The target is a bacterial single-stranded DNA-binding protein.

Target sequence: MSSLNRVILIGRLVRDPELRTTNTGKSVVEFSIAVDKRFKPQDPSQPTADFFRCKAWDKTAEFVSNYLSKGRLAAVEGRIETRKFVDKEGNNREIFEIVADSVQGLDRPRDDAPGNAGGGQSYGGGGGRPAGGAAPSPDEYDPFADE

Starting minibinder sequence: SKMERLFGKFSAIQKIERAEEAAAALLAWMAEGRRLLAEFKNSPGEGDALEYDMYLYRYEELARLGKRELRAKRRREAQ

In silico complex, binder last:
């Protein structure tokens, strides 16, 4: 009787993936996938997604690093593995990682939206402030400008 | 955790009726969140990487919501 271990997730990358090379020269990437909860909590302060740690090797790692970025929708297929370690307080800990053997981008890259893919400045004046009438705050302290 | 306490404060900001007060509270909330995330990132255990990603995602989600709601408050006051 053989065992079975298979995981399939569709979710969004939480951060840009960072490709690493191991001491033996293998490529690896670690990334997290946010998967929306099927039933959203009523309290808006509660998380709306579940988060899963993923790892990919070699060609899969290079694909993730080269073609996926923060916010991209991806399908991840692989197996779930446990990893044990001792934390900084000396306690034994166990985490789950999904070791991906297939990753697919499911939405278009952001640069496929021409109106939104331009440089950082609009023709109407980069660094403009919202209309509103109050005296402007210092440029660098207005996090509420159209961005 | 400190991040969870920060998130628990968000609903109080949403209830502030005056846009100027809400803006000040949201600015302070966002600045504290950036500080706490930086602290968390600088002292992770190996298992903390997923927690950092979870907190970062939630922080950014709430910040976007807060900005959207503030803009709505400002529009109402301008009319």

All structures and binding effects described here are computed predictions rather than laboratory measurements.

## Step 1: E46Y/L56Q/R74F

With E46Y/L56Q/R74F, the binder's predicted association with the target seems to hold. Replacing the binder's loop residue Glu46 removes a salt bridge to target Arg83 and packing against Phe85. In helix 3, position 56 trades packing on target Arg15 for a faint contact with Lys70, and position 74 stops grazing target Phe144. The binder shifts and its Asp48 pairs with target Arg53, which may offset these losses. The starting design remains the best design so far.

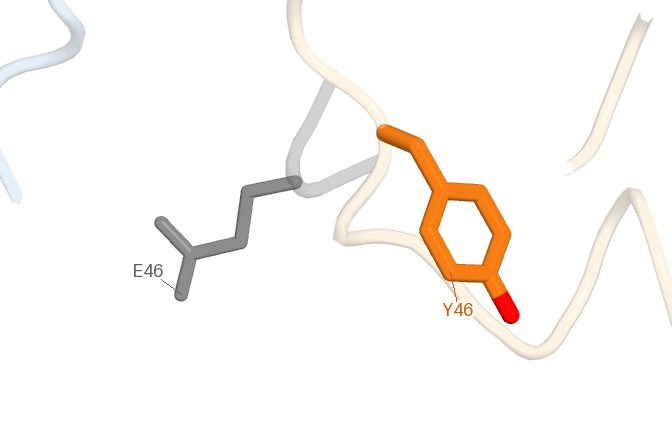
Close-up of E46Y with the old binder laid onto the new pose, the old side chain gray and the new one orange; target residues, blue where shown, are too distant to appear here. Only one of the repeated predictions is pictured each time, with dashes for its possible hydrogen bonds; the text goes by what most predictions agree on, which may be fewer bonds.

## Step 2: D53M/R58T/K67Y

D53M/R58T/K67Y is predicted to make the design bind worse. Beforehand, binder Asp53 packs against target Val14 and Ser32, hydrogen-bonds to that serine and forms a salt bridge with Arg15. Binder Arg58 hydrogen-bonds to the target backbone from Pro44 to Gln46, and binder Lys67 rests on target Phe144. Losing the polar interactions is a plausible cause, but the variant cannot be placed reliably and no single swap can be blamed. None is kept.

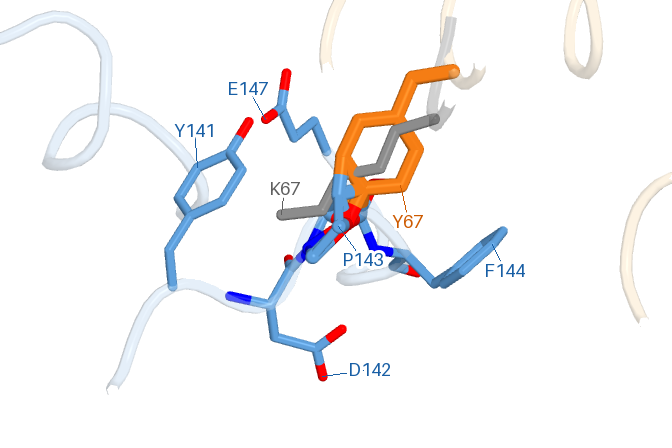
Close-up of K67Y with target Tyr141, Asp142, Pro143, Phe144 and Glu147.

## Step 3: R74K

For binding to the target, R74K is computed to be neutral. Binder Arg74 only grazes target Phe144, and lysine keeps the positive charge without making a lasting contact. That light touch appears dispensable, and the swap is not adopted.

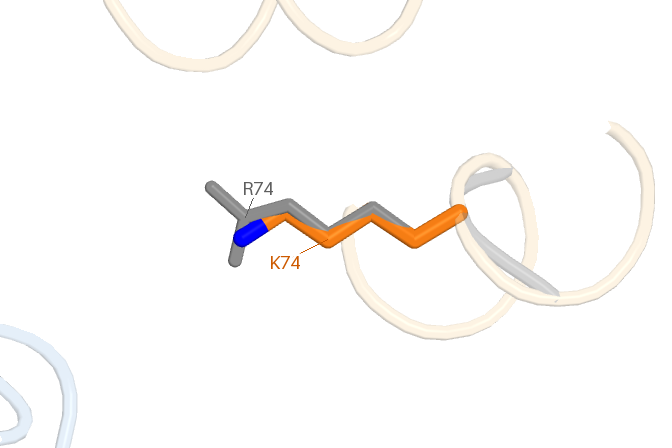
Close-up of R74K with the old binder laid onto the new pose and no target residue in range.

## Step 4: L62Q

The predicted effect of L62Q on binding is favorable. Both side chains, on binder helix 3, only brush target Pro44, though a polar amide may suit the edge of this target loop better than leucine. The pose shifts: binder Lys67 gains packing and a salt bridge with target Asp142, while binder Arg58 loses its hydrogen bond to the target's Pro44 backbone and binder Lys41 approaches the like-charged target Arg15. These mixed changes offer no single explanation. The variant becomes the best design so far.

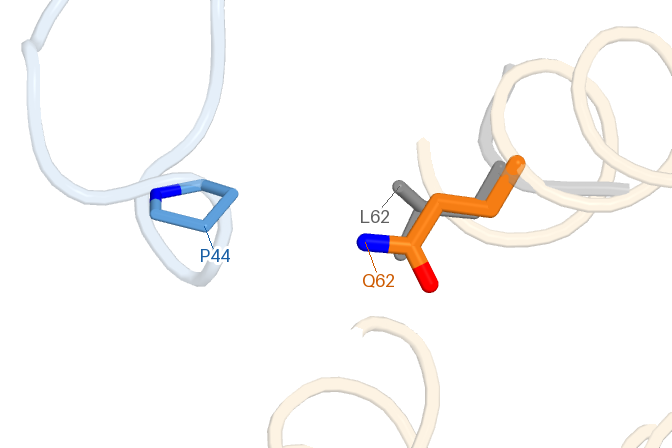
Close-up of L62Q with target Pro44.

## Step 5: Q62Y

What Q62Y produces in the prediction is much weaker binding. Binder Gln62 sits lightly against target Pro44, and with tyrosine there the complex has no dependable pose. Since leucine and glutamine are both accommodated, the rigid ring may be too bulky beside this target loop. The binder keeps Gln62.

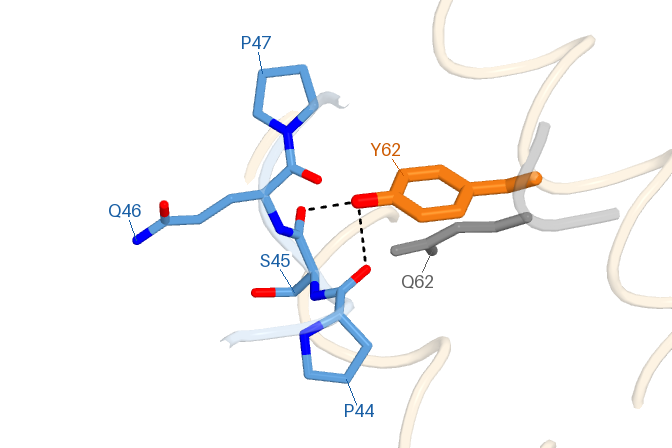
Close-up of Q62Y with target Pro44, Ser45, Gln46 and Pro47.

## Step 6: E51L

With E51L, the modelled association seems to hold. Neither side chain at this helix 3 position steadily engages the target. Elsewhere, salt bridges from binder Lys67 to target Asp142 and from binder Arg71 to target Asp139 disappear, suggesting that these links to the target's acidic tail contribute little. The swap is not carried forward.

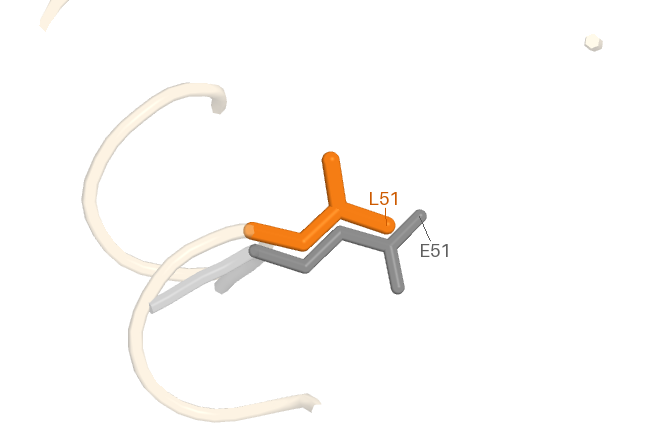
Close-up of E51L, with no target residue near enough to draw.

## Step 7: K67R

K67R is expected to make the design bind no differently. Binder Lys67 packs and pairs with target Asp142, whereas arginine finds no stable partner despite having the same charge. Binder Glu61 also loses its hydrogen bond to target Thr48, and binder Arg71 its salt bridge to target Asp139. These contacts seem expendable, and the best design so far is unchanged.

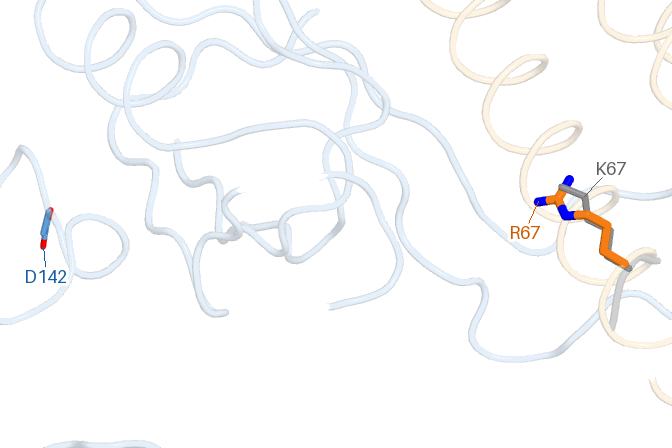
Close-up of K67R with target Asp142.

## Step 8: E46Y

For predicted binding, E46Y on its own is detrimental. Binder Glu46 pairs with target Arg83 and lies against Phe85, and the uncharged tyrosine keeps neither interaction. As the pose shifts, target Arg53 pairs with binder Asp48 in place of Asp53, and binder Lys67 leaves target Asp142.

An acid appears to suit this loop position, so Glu46 stays. In step 1, the accompanying swaps or the different parent design may have masked the cost.

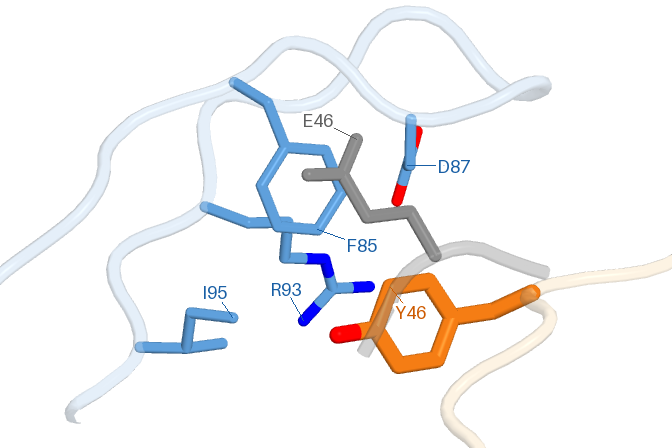
Close-up of E46Y with the old binder laid onto the new pose, showing target Phe85, Asp87, Arg93 and Ile95.

## Step 9: L65R

The computed call on L65R is favorable. Neither leucine nor arginine at this helix 3 position holds a target contact, and binder Arg71 loses its salt bridge to target Asp139, so the contacts do not explain the gain. L65R joins L62Q in the best design so far.

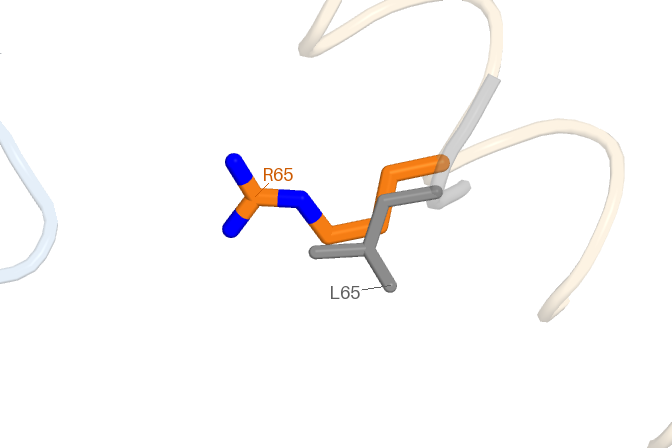
Close-up of L65R, with no target residue in range.

## Step 10: R5E

What R5E produces, as modelled, is unaltered binding. The swap reverses a charge on binder helix 1, where neither residue has a lasting partner on the target. Although the pose shifts, the charge here seems to matter little. The binder keeps Arg5.

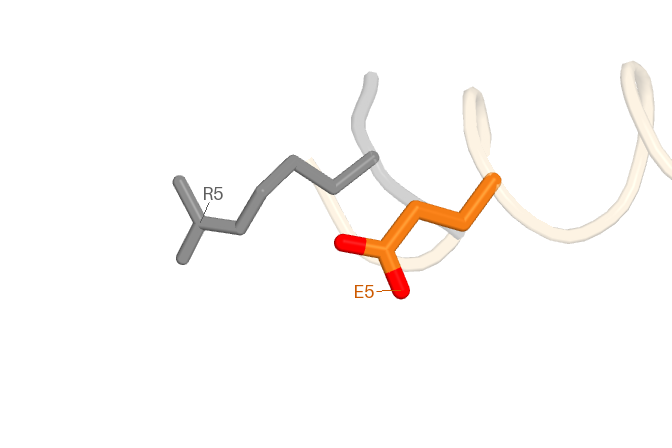
Close-up of R5E, with no target residue close enough to show.

## Step 11: L50Q

With L50Q, the predicted association seems to deteriorate sharply. Binder Leu50, early in helix 3, packs against Phe51, Phe52 and Arg53 on a target strand, and the glutamine variant has no trustworthy placement. A polar amide is probably a poor substitute for a branched hydrocarbon on this largely nonpolar patch. Leu50 is retained.

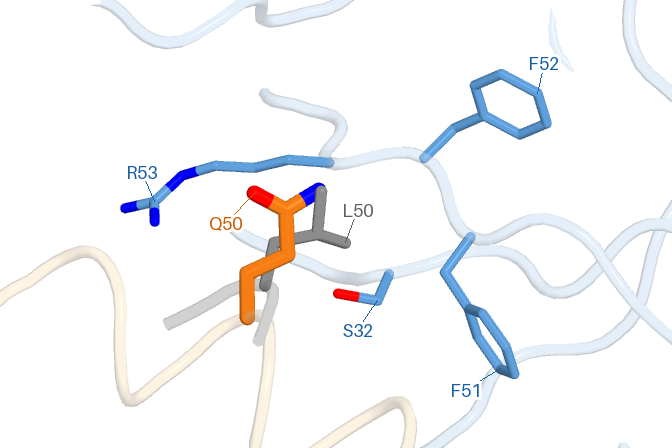
Close-up of L50Q with target Ser32, Phe51, Phe52 and Arg53.

## Step 12: S43W

S43W is predicted to leave the design binding about as before. Binder Ser43, at the end of helix 2, makes a backbone hydrogen bond to target Lys88. Tryptophan loses it and adds no steady packing, which suggests the bond is not essential. The swap is dropped.

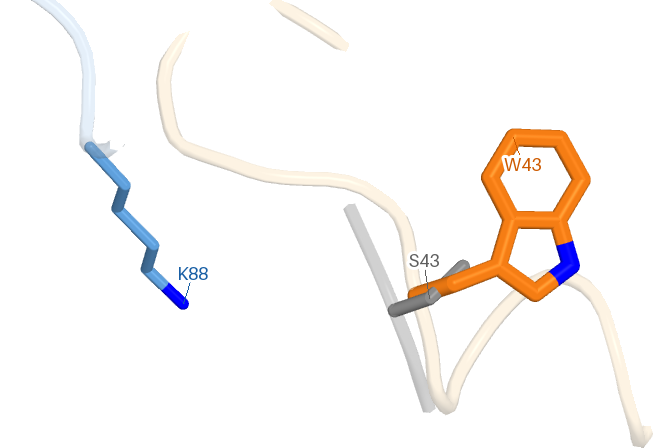
Close-up of S43W with target Lys88.

## Step 13: E61D

For modelled binding, E61D is neutral. Binder Glu61 hydrogen-bonds to target Thr48, which the shorter aspartate scarcely reaches. As in step 7, losing this bond has little apparent cost. The best design so far keeps Glu61.

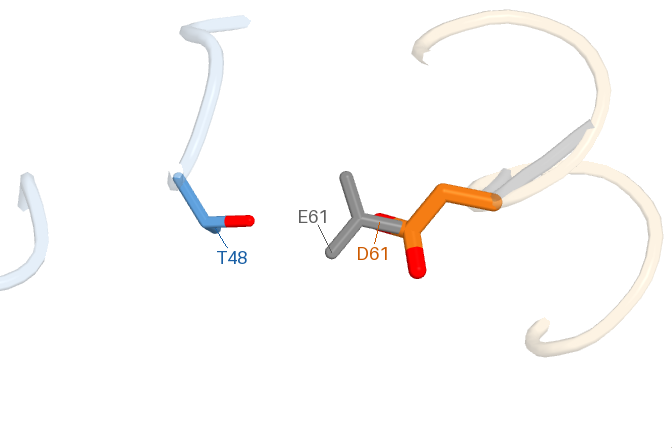
Close-up of E61D with the old binder laid onto the new pose, showing target Thr48.

## Step 14: P44M

The predicted effect of P44M on binding is favorable. Proline and methionine, in the binder loop between helices 2 and 3, both merely skim target Lys88. Removing proline's backbone constraint might help the loop settle, but the contacts themselves show no reason for the improvement. P44M is carried forward.

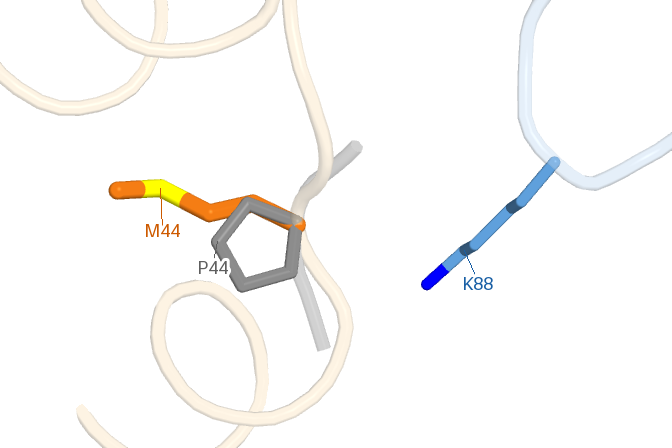
Close-up of P44M with target Lys88.

## Step 15: A38E

What A38E yields in the computation is unchanged binding. It adds a negative charge to binder helix 2, but glutamate, like the alanine before it, forms no persistent contact with the target. The best design so far stays as it is.

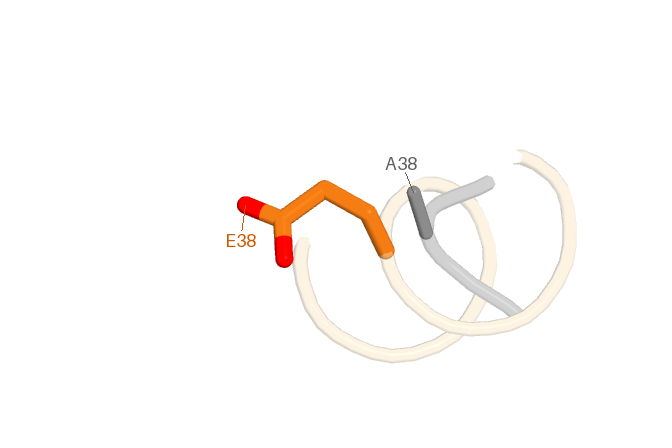
Close-up of A38E, with no target residue near enough to draw.

## Step 16: S43Q/Y57M/K67V

With S43Q/Y57M/K67V, the modelled association seems to deteriorate greatly. Before the swaps, binder Tyr57 packs against target Val14, Ala34 and Phe51, binder Ser43 makes its backbone hydrogen bond to target Lys88, and binder Lys67 lies on target Pro143. Afterward, no reliable pose emerges.

Other swaps at 43 and 67 are tolerated in steps 12 and 7, so loss of the aromatic ring at 57 is the leading suspect, though it is not tested alone. All three swaps are discarded.

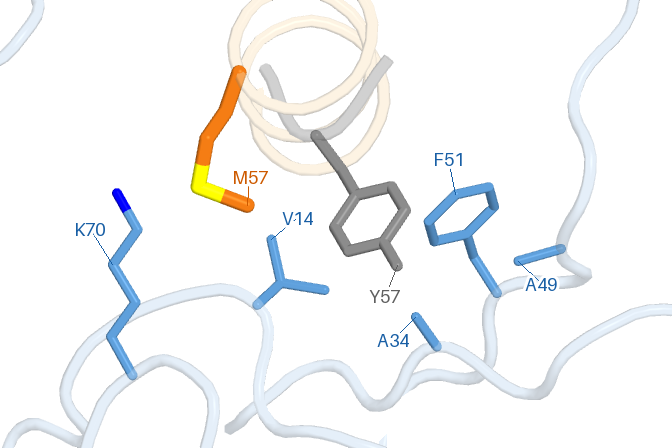
Close-up of Y57M with the variant laid onto the earlier design's pose, showing target Val14, Ala34, Ala49, Phe51 and Lys70.

## Step 17: A63V

A63V is computed to make the design bind no differently. Valine adds a little nonpolar bulk to binder helix 3, but neither it nor alanine maintains contact with the target. The binder keeps Ala63.

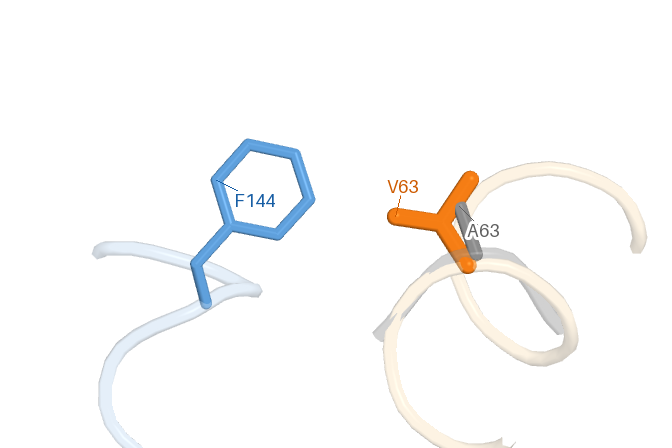
Close-up of A63V with target Phe144.

## Step 18: W29F/R34E/A38E

For predicted binding, W29F/R34E/A38E is beneficial. All three swaps lie on binder helix 2. Binder Arg34 packs against target Asp139 and its replacement does not, while positions 29 and 38 have no steady target contact before or after. The contacts therefore leave the gain unexplained. A38E alone is neutral in step 15, which points to the other swaps or the combination. All three enter the best design so far.

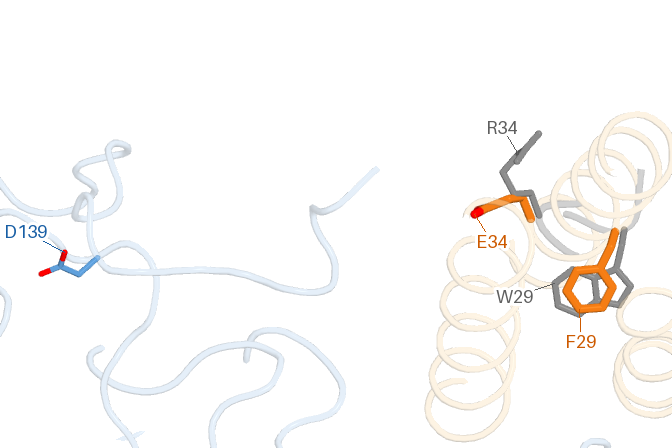
Close-up of R34E and W29F with target Asp139.

## Step 19: G47E

The computed call on G47E is unfavorable. The binder's loop residue Gly47 lightly touches target Phe85, Arg93 and Ile95. Glutamate packs against that phenylalanine, but binder Glu46 loses its own packing there, and binder Asp48 loses a salt bridge to target Arg93. The added side chain may displace its neighbors or restrict a turn that glycine allows. Gly47 stays.

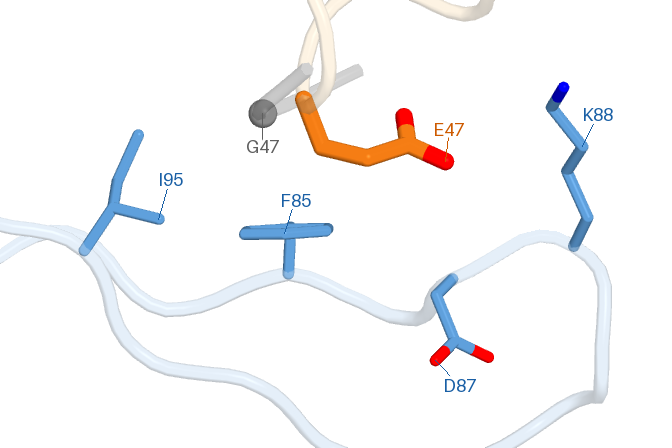
Close-up of G47E with target Phe85, Asp87, Lys88 and Ile95.

## The final design

The best design overall carries W29F/R34E/A38E/P44M/L62Q/L65R. It is predicted to bind far better than the starting design, and its interface is modelled with confidence.

Final sequence: SKMERLFGKFSAIQKIERAEEAAAALLAFMAEGERLLEEFKNSMGEGDALEYDMYLYRYEEQARRGKRELRAKRRREAQ

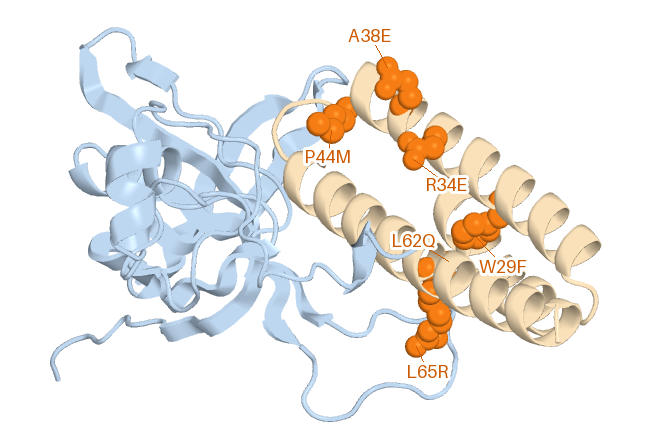
The whole final complex, with the target pale blue, the binder pale orange and the side chains that differ from the start as orange spheres.

## What the target wants from a binder

The predictions favor a helix that lays nonpolar side chains on the target's strands around Phe51. Binder Leu50, Met54 and Tyr57 form this center. The evidence is most direct for a hydrophobic residue at 50, while the case for an aromatic ring at 57 rests on its contacts and a combined swap.

Around that center, the favored designs meet the target's basic residues with acids. Binder Glu46 pairs with target Arg83, binder Asp48 with target Arg93, binder Asp53 with target Arg15 and Arg53, and binder Glu60 with target Lys70. Of these acids, only Glu46 is tested alone. Along the target's Pro44 loop, hydrogen-bond donors appear to fit: in the final model, binder Arg58 and Gln62 bond to the backbone of target Ser45 and Pro44, respectively.

The predictions also favor binder Met44, Arg65 and the combined helix 2 swaps, for reasons the contacts do not reveal. Salt bridges to the target's acidic tail and the hydrogen bond to its Thr48 appear optional. On the binder, the predictions argue against a polar residue at 50, a bulky ring at 62, giving up the acid at 46 and crowding the loop at Gly47.